# Side-chain replacements in a nanobody against a bacterial nucleotidyltransferase domain-containing protein

The site on this bacterial nucleotidyltransferase domain-containing protein posed a mixed chemical problem. Aromatic and aliphatic side chains lay between acidic and basic patches, so a binder had to cover nonpolar surface while accommodating charges of both signs.

Target sequence: MLDKETVVKLAERYALEVVKMLNPQAVVLFGSYAKGTAKVDSDIDIAVILNDFTGDYLEIYKQLYRLRRNISADIEPVLLDSSRDDSGFVAEVLKTGQILGTHSN

Starting nanobody: QVQLVESGGGLVQPGGSLRLSCAASGFTFSIRPMIWVRQAPGKGPEWIAYIQYDGTTKRDDSTKGRFTISRDNAKNTLYLQMTSLKPEDTALYYCAREVDEDDRFGYRGPGTQVTVSS

The two are predicted to dock like this:
Amino acid sequence: MLDKETVVKLAERYALEVVKMLNPQAVVLFGSYAKGTAKVDSDIDIAVILNDFTGDYLEIYKQLYRLRRNISADIEPVLLDSSRDDSGFVAEVLKTGQILGTHSN
Amino acid sequence: QVQLVESGGGLVQPGGSLRLSCAASGFTFSIRPMIWVRQAPGKGPEWIAYIQYDGTTKRDDSTKGRFTISRDNAKNTLYLQMTSLKPEDTALYYCAREVDEDDRFGYRGPGTQVTVSS
Repeated sequence: MLDKETVVKLAERYALEVVKMLNPQAVVLFGSYAKGTAKVDSDIDIAVILNDFTGDYLEIYKQLYRLRRNISADIEPVLLDSSRDDSGFVAEVLKTGQILGTHSN
Repeated sequence: QVQLVESGGGLVQPGGSLRLSCAASGFTFSIRPMIWVRQAPGKGPEWIAYIQYDGTTKRDDSTKGRFTISRDNAKNTLYLQMTSLKPEDTALYYCAREVDEDDRFGYRGPGTQVTVSS
């Protein structure tokens, strides 16, 4: 298990690269590390939140996994769209997660 | 701990149908994309279809619309409905949670065998 300070630094490095790559609405640390309930095998859960995305989700996921390769294999990206939030999960992540980056311009 | 367990495979005659299931546990299934992959003997893994958290799907053209991916988030279960099965569909079918940049499939199940033979 990584300590929280180390996890936040890795997540911030990842978020910088994600912002450069696709300029999402937000990049948010969520899950067990954000809640303080992480265990030895916990993932670093990072939400990449888009708005009204119409491209190819699979290709974006491949790029997101490529980006973690130089940072930490524990990073688990989740691609979400704030315009498609029937379950309320995007709203919950934005409310309770640790925001690492936001849309530029 | 992530676990994916496939079921529903078996021996079927050409032209038949099968419905595969993938039971998921150890992660928040409802927010993750899920993928069906197959691997025939002596061949590399072949992506078949994926489904996003919001129900958006994409299918590989190789199955010519004969296979349909779906999910039931309440049951943490992924499905693959296969119709008009052909001998060339014979393969190990498995579900996966991710695809890396080298088209490898991480967090996969052990798979369920589908054999199409007369």

Residues were numbered sequentially along each chain, not by an antibody scheme. All structures and binding outcomes were predicted, and none was measured.

In the starting model, the nanobody's first binding loop (CDR1) touched target Phe30, Asp45, Tyr61 and Phe89. CDR2 lay against target Tyr57, Leu80 and Arg84, while CDR3 met the helical residues from Leu58 to Arg69. Each trial modified the working design, meaning the best so far, and was compared with it.

## Trial 1

Replacing isoleucine 31 with threonine and glutamate 101 with methionine made predicted binding far weaker. Ile31 had rested against target Phe30 and Phe89, and Glu101 had formed a salt bridge with target Arg69. The variant could not be placed reliably on the target, so the cause remained open. The starting design was kept.

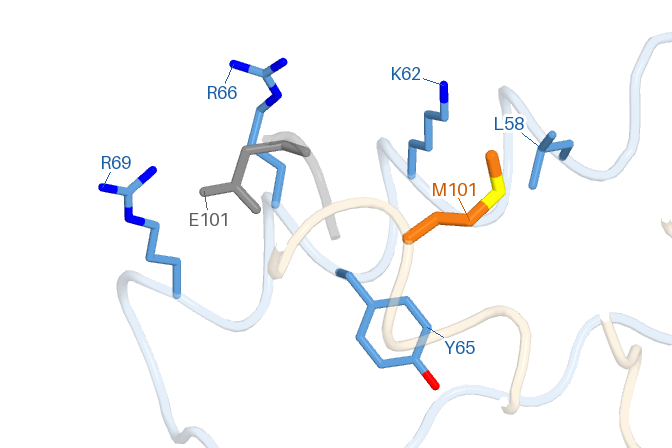
Glutamate 101 to methionine, overlaid on the earlier pose near target Arg66 and Arg69, with the old side chain gray, the new one orange and target residues blue. In every panel, a dashed line is a polar contact in that particular model; the text follows the consensus of the predictions, so the two can differ.

## Trial 2

Valine 99 to isoleucine left predicted binding essentially unchanged. Both side chains lay against target Leu58 and Lys62, and the extra carbon found no new partner. Val99 was retained.

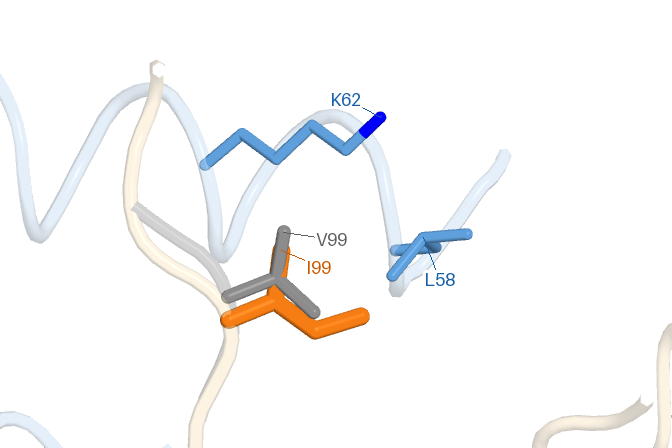
Valine 99 to isoleucine beside target Leu58 and Lys62.

## Trial 3

Isoleucine 31 to glutamate, with valine 99 to leucine, gave much weaker predicted binding and was discarded. Again, no dependable binding geometry emerged. Both such variants had made position 31 polar, suggesting that target Phe30 and Phe89 needed a nonpolar partner, although neither trial isolated that replacement.

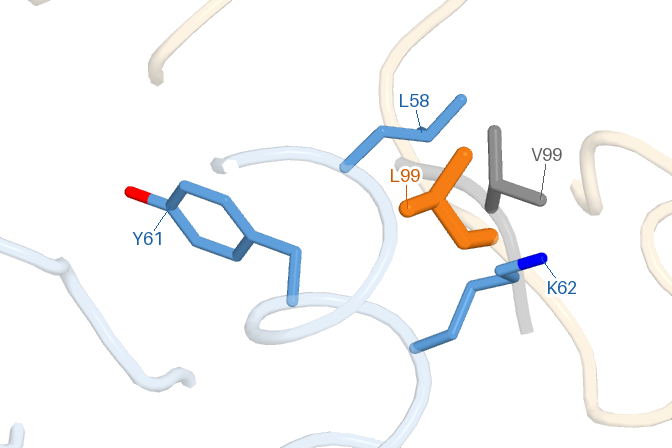
Valine 99 to leucine near target Leu58, Tyr61 and Lys62.

## Trial 4

After aspartate 103 was changed to glutamine, predicted binding was about the same. A salt bridge to target Lys62 gave way to a glancing contact, which implied that this charge pair contributed little. The replacement was not adopted.

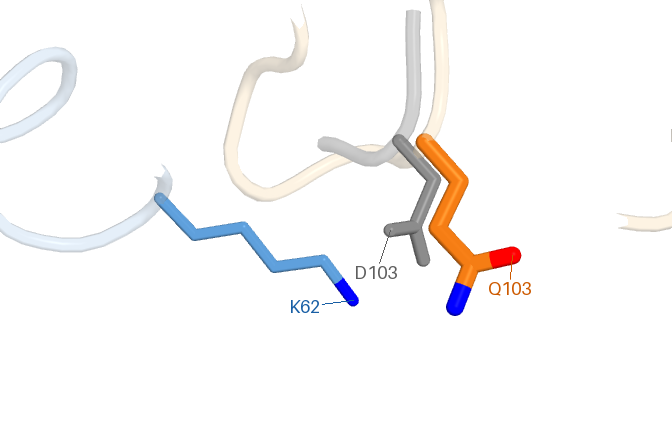
Aspartate 103 to glutamine beside target Lys62.

## Trial 5

Proline 33 to phenylalanine and glutamine 52 to asparagine made predicted binding far stronger, and both entered the working design. Pro33 had touched only target Tyr61, whereas Phe33 spanned Tyr57, Leu58 and Tyr61. Asn52 preserved the contact with target Tyr57, which binder Thr56 now also reached. Fuller coverage of this nonpolar patch plausibly outweighed two lost hydrogen bonds to the target backbone, but the replacements were not tested separately.

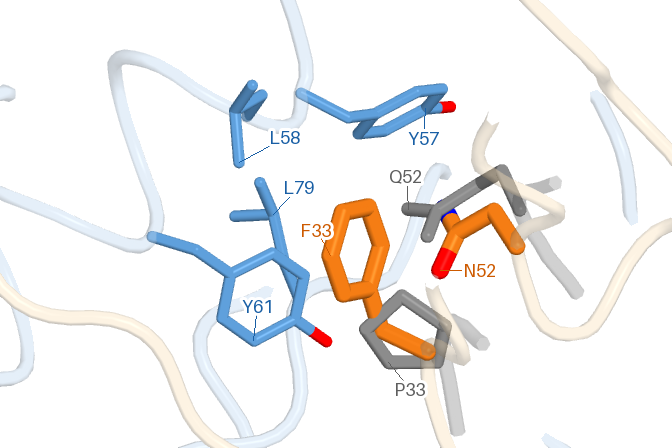
Proline 33 to phenylalanine and glutamine 52 to asparagine among target Tyr57, Leu58, Tyr61 and Leu79.

## Trial 6

Threonine 56 to aspartate and glutamate 101 to tyrosine weakened predicted binding. Asp56 only grazed target Tyr57, where threonine had packed. Tyr101 leaned on target Arg66 but lacked glutamate's salt bridge to it and contact with Lys62. Either loss could have mattered, and neither replacement was kept.

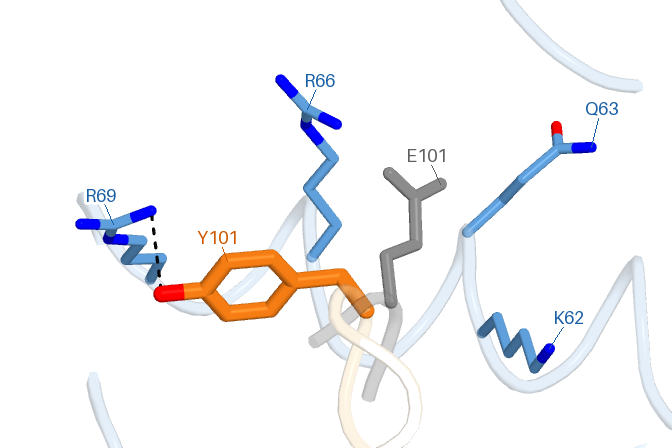
Glutamate 101 to tyrosine near target Lys62, Arg66 and Arg69.

## Trial 7

With glutamate 98 changed to phenylalanine, predicted binding was stronger. The glutamate had paired with target Arg68 but also sat near the like-charged Glu76. Phe98 nestled among target Leu58, Tyr61, Lys62 and Tyr65, with a backbone hydrogen bond to Tyr65. Broader packing and relief of repulsion apparently more than repaid the lost salt bridge. Phe98 was carried forward.

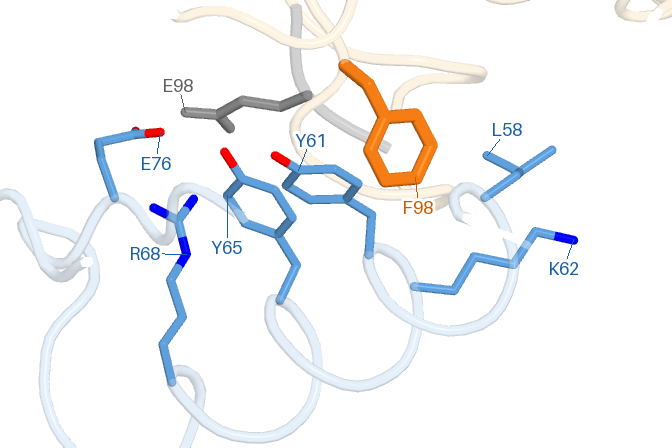
Glutamate 98 to phenylalanine with target Leu58, Tyr61, Tyr65, Arg68 and Glu76.

## Trial 8

Phenylalanine 98 to leucine, paired with aspartate 102 to proline, led to weaker predicted binding. Of the ring's target partners, Leu98 retained only Tyr65, suggesting that a smaller hydrophobic group could not span the patch. Position 102 made no lasting contact in either form, although proline may have altered the loop. Both replacements were dropped.

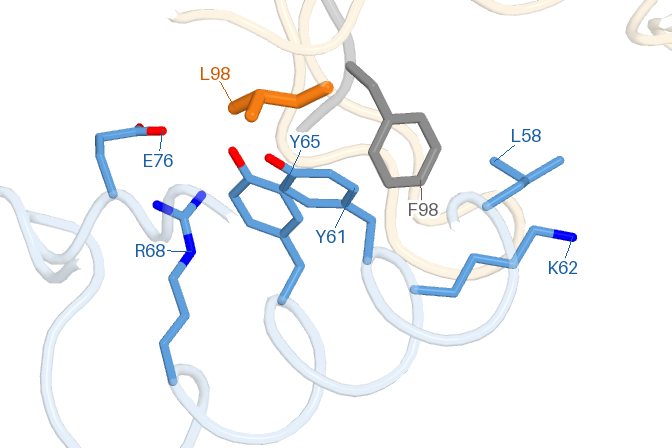
Phenylalanine 98 to leucine near target Leu58, Tyr61, Lys62 and Tyr65.

## Trial 9

Asparagine 52 to aspartate and arginine 97 to serine greatly weakened predicted binding and were set aside. Arg97 had bridged target Asp43 and Glu76, and serine reached neither. Asp52 paired with target Arg84 but gave up asparagine's packing against Tyr57 and hydrogen bond to the Leu79 backbone. The new charge pair seemed a poor exchange for these losses.

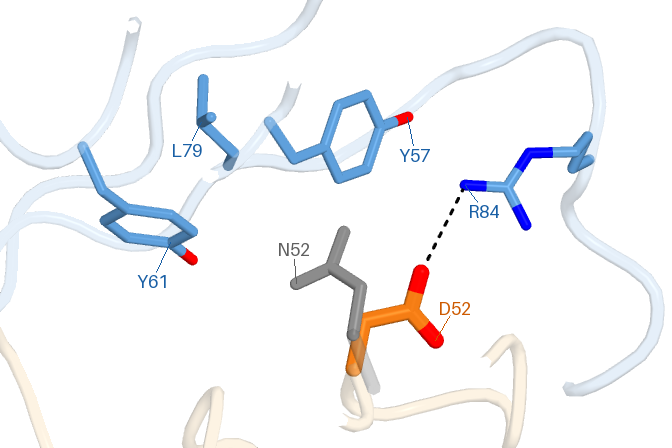
Asparagine 52 to aspartate among target Tyr57, Leu79 and Arg84.

## Trial 10

Changing both phenylalanine 98 and glutamate 101 to aspartate produced weaker predicted binding. Asp98 held on to target Tyr65 but lost the ring's other packing and put negative charge near Glu76. Asp101 lacked the former salt bridges to target Lys62 and Arg66. The working design stood.

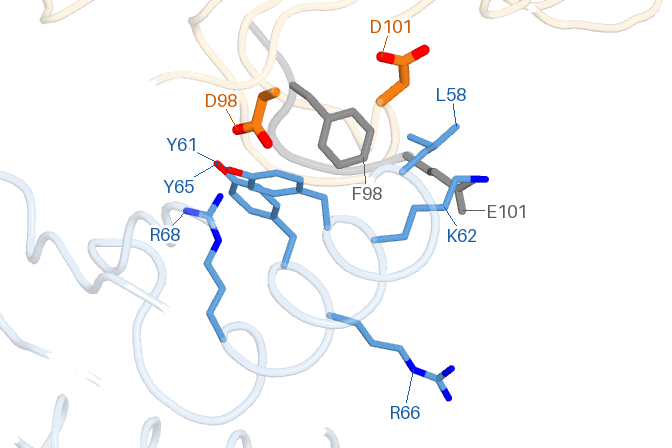
Phenylalanine 98 and glutamate 101 to aspartate near target Lys62, Tyr65 and Arg66.

## Trial 11

Glutamate 101 to aspartate alone made no appreciable difference to predicted binding and was not retained. The shorter acid lost its salt bridge to target Lys62 but still touched that residue and paired with Arg66. This tolerance pointed to position 98 as the likelier cause of the decline in trial 10.

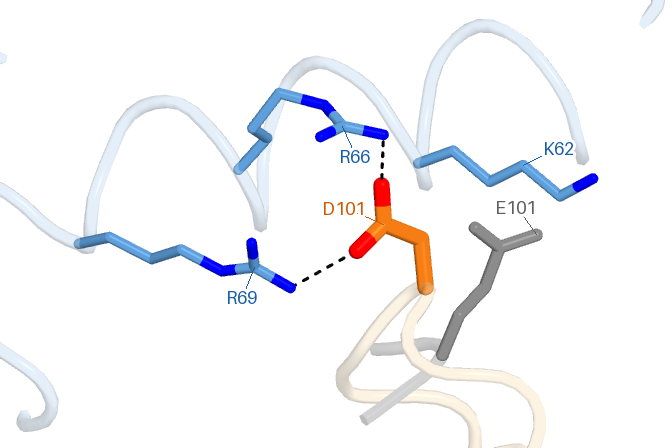
Glutamate 101 to aspartate beside target Lys62, Arg66 and Arg69.

## Trial 12

Phenylalanine 33 to tryptophan and aspartate 102 to glutamate left predicted binding weaker. Trp33 kept target Leu58 and Tyr61 but lost Tyr57, and binder Asn52 no longer bonded to target Leu79. Since position 102 still had no stable partner, a poor fit of the larger ring was the simpler explanation. Neither replacement was adopted.

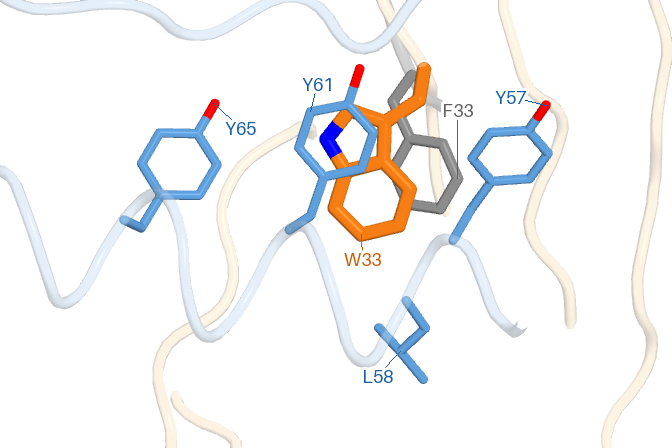
Phenylalanine 33 to tryptophan near target Tyr57, Leu58 and Tyr61.

## Trial 13

When lysine 58 was changed to tyrosine and phenylalanine 98 to glutamate, predicted binding became far weaker. Tyr58 offered no substitute for lysine's salt bridge to target Asp56. Glu98 regained target Arg68, but sacrificed most of the ring's packing and again approached Glu76. Both replacements probably contributed, and both were discarded.

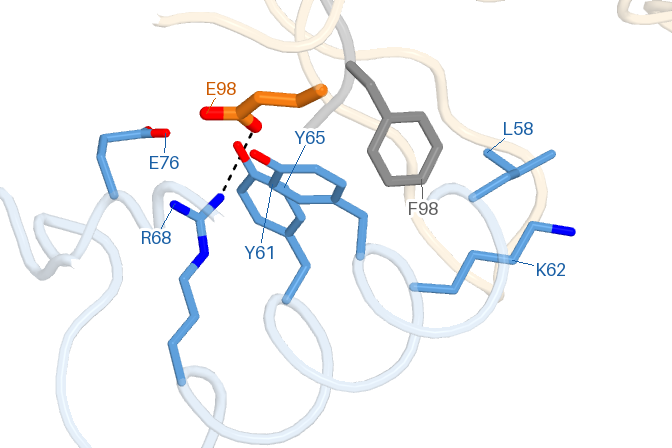
Phenylalanine 98 to glutamate with target Tyr61, Tyr65, Arg68 and Glu76.

## Trial 14

Arginine 32 to leucine and arginine 97 to lysine sharply weakened predicted binding. Leu32 lost the salt bridges to target Asp43 and Asp45, while Lys97 kept target Glu76 but not Asp43. Arginine's broad guanidinium group can engage neighboring carboxylates together, which may explain its fit to this acidic cluster. Both arginines stayed.

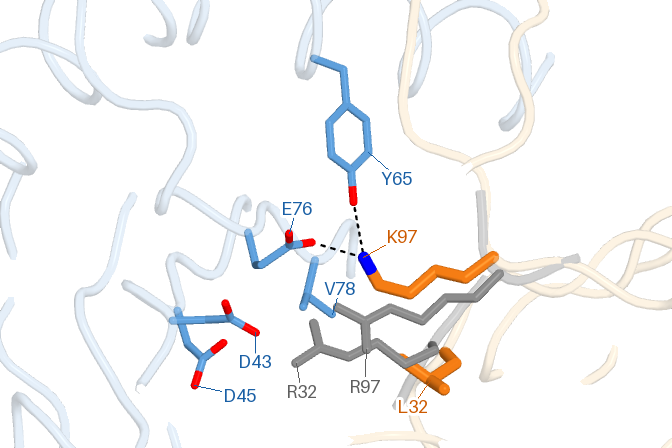
Arginine 32 to leucine and arginine 97 to lysine near target Asp43, Asp45 and Glu76.

## Trial 15

Tyrosine 53 to methionine and arginine 104 to aspartate strengthened predicted binding, and both joined the working design. Met53 gave up a hydrogen bond to the backbone of target Asp81 but added Val78 to the existing contacts with Leu80 and Phe89. Its flexible chain may have followed this nonpolar surface more closely. Position 104 had no persistent contact before or after, so the contacts could not explain any contribution it made.

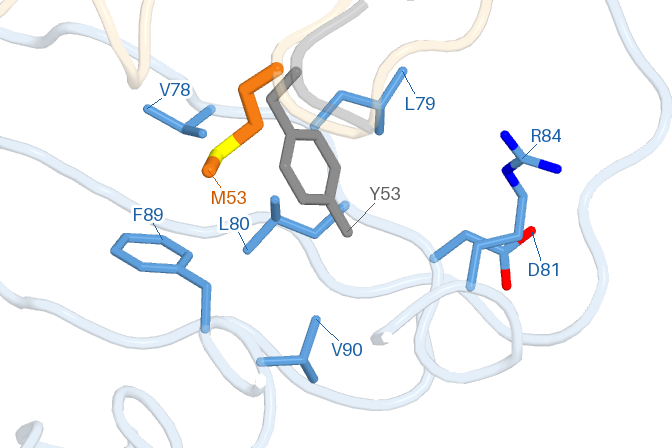
Tyrosine 53 to methionine among target Val78, Leu80, Asp81 and Phe89.

## Trial 16

Lysine 58 to tyrosine, on its own, gave weaker predicted binding and was not kept. The salt bridge to target Asp56 disappeared with no other contact changing, which suggested that this pair mattered. The decline was smaller than in trial 13, consistent with an added cost there from losing binder Phe98.

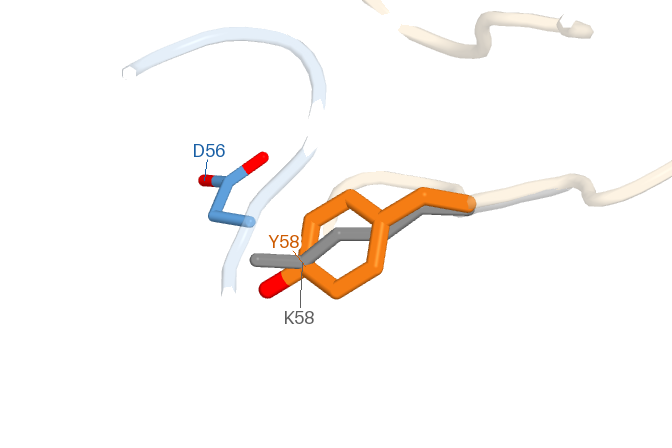
Lysine 58 to tyrosine beside target Asp56.

## The best design and what the target favored

The design from trial 15 was best overall, with a confidently modelled interface and far stronger predicted binding than the start. It carried the new residues Phe33, Asn52, Met53, Phe98 and Asp104.

Final sequence: QVQLVESGGGLVQPGGSLRLSCAASGFTFSIRFMIWVRQAPGKGPEWIAYINMDGTTKRDDSTKGRFTISRDNAKNTLYLQMTSLKPEDTALYYCARFVDEDDDFGYRGPGTQVTVSS

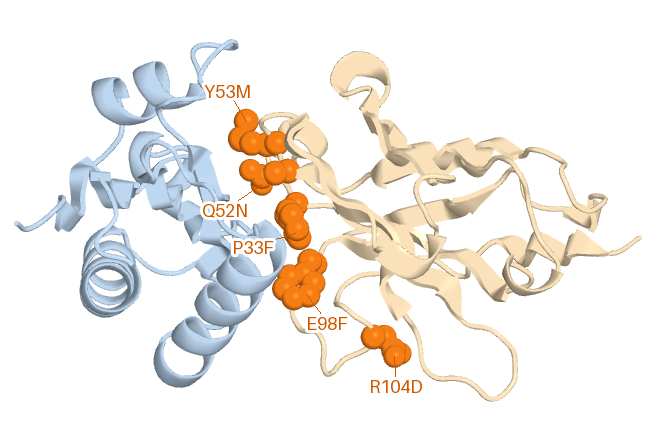
The final complex, with the target pale blue, the binder pale orange and side chains that differ from the start as orange spheres.

The predictions favored phenylalanine at binder positions 33 and 98, covering the target's helical face from Tyr57 to Tyr65. Nonpolar Ile31 and Met53 covered the patch around target Phe89, and neutral Asn52 bonded to the target's Leu79 backbone. Of the adopted replacements, only Phe98 was tested alone.

Around this packing, the models favored complementary charge: arginines at binder positions 32 and 97 for target Asp43, Asp45 and Glu76, and lysine at 58 for target Asp56. Binder position 101 accepted either acid, 99 tolerated isoleucine and 103 tolerated glutamine.

The predictions, mostly from paired replacements, argued against a polar residue at binder position 31, tryptophan at 33, leucine or an acid at 98, and removal of the basic side chains facing the target's carboxylates.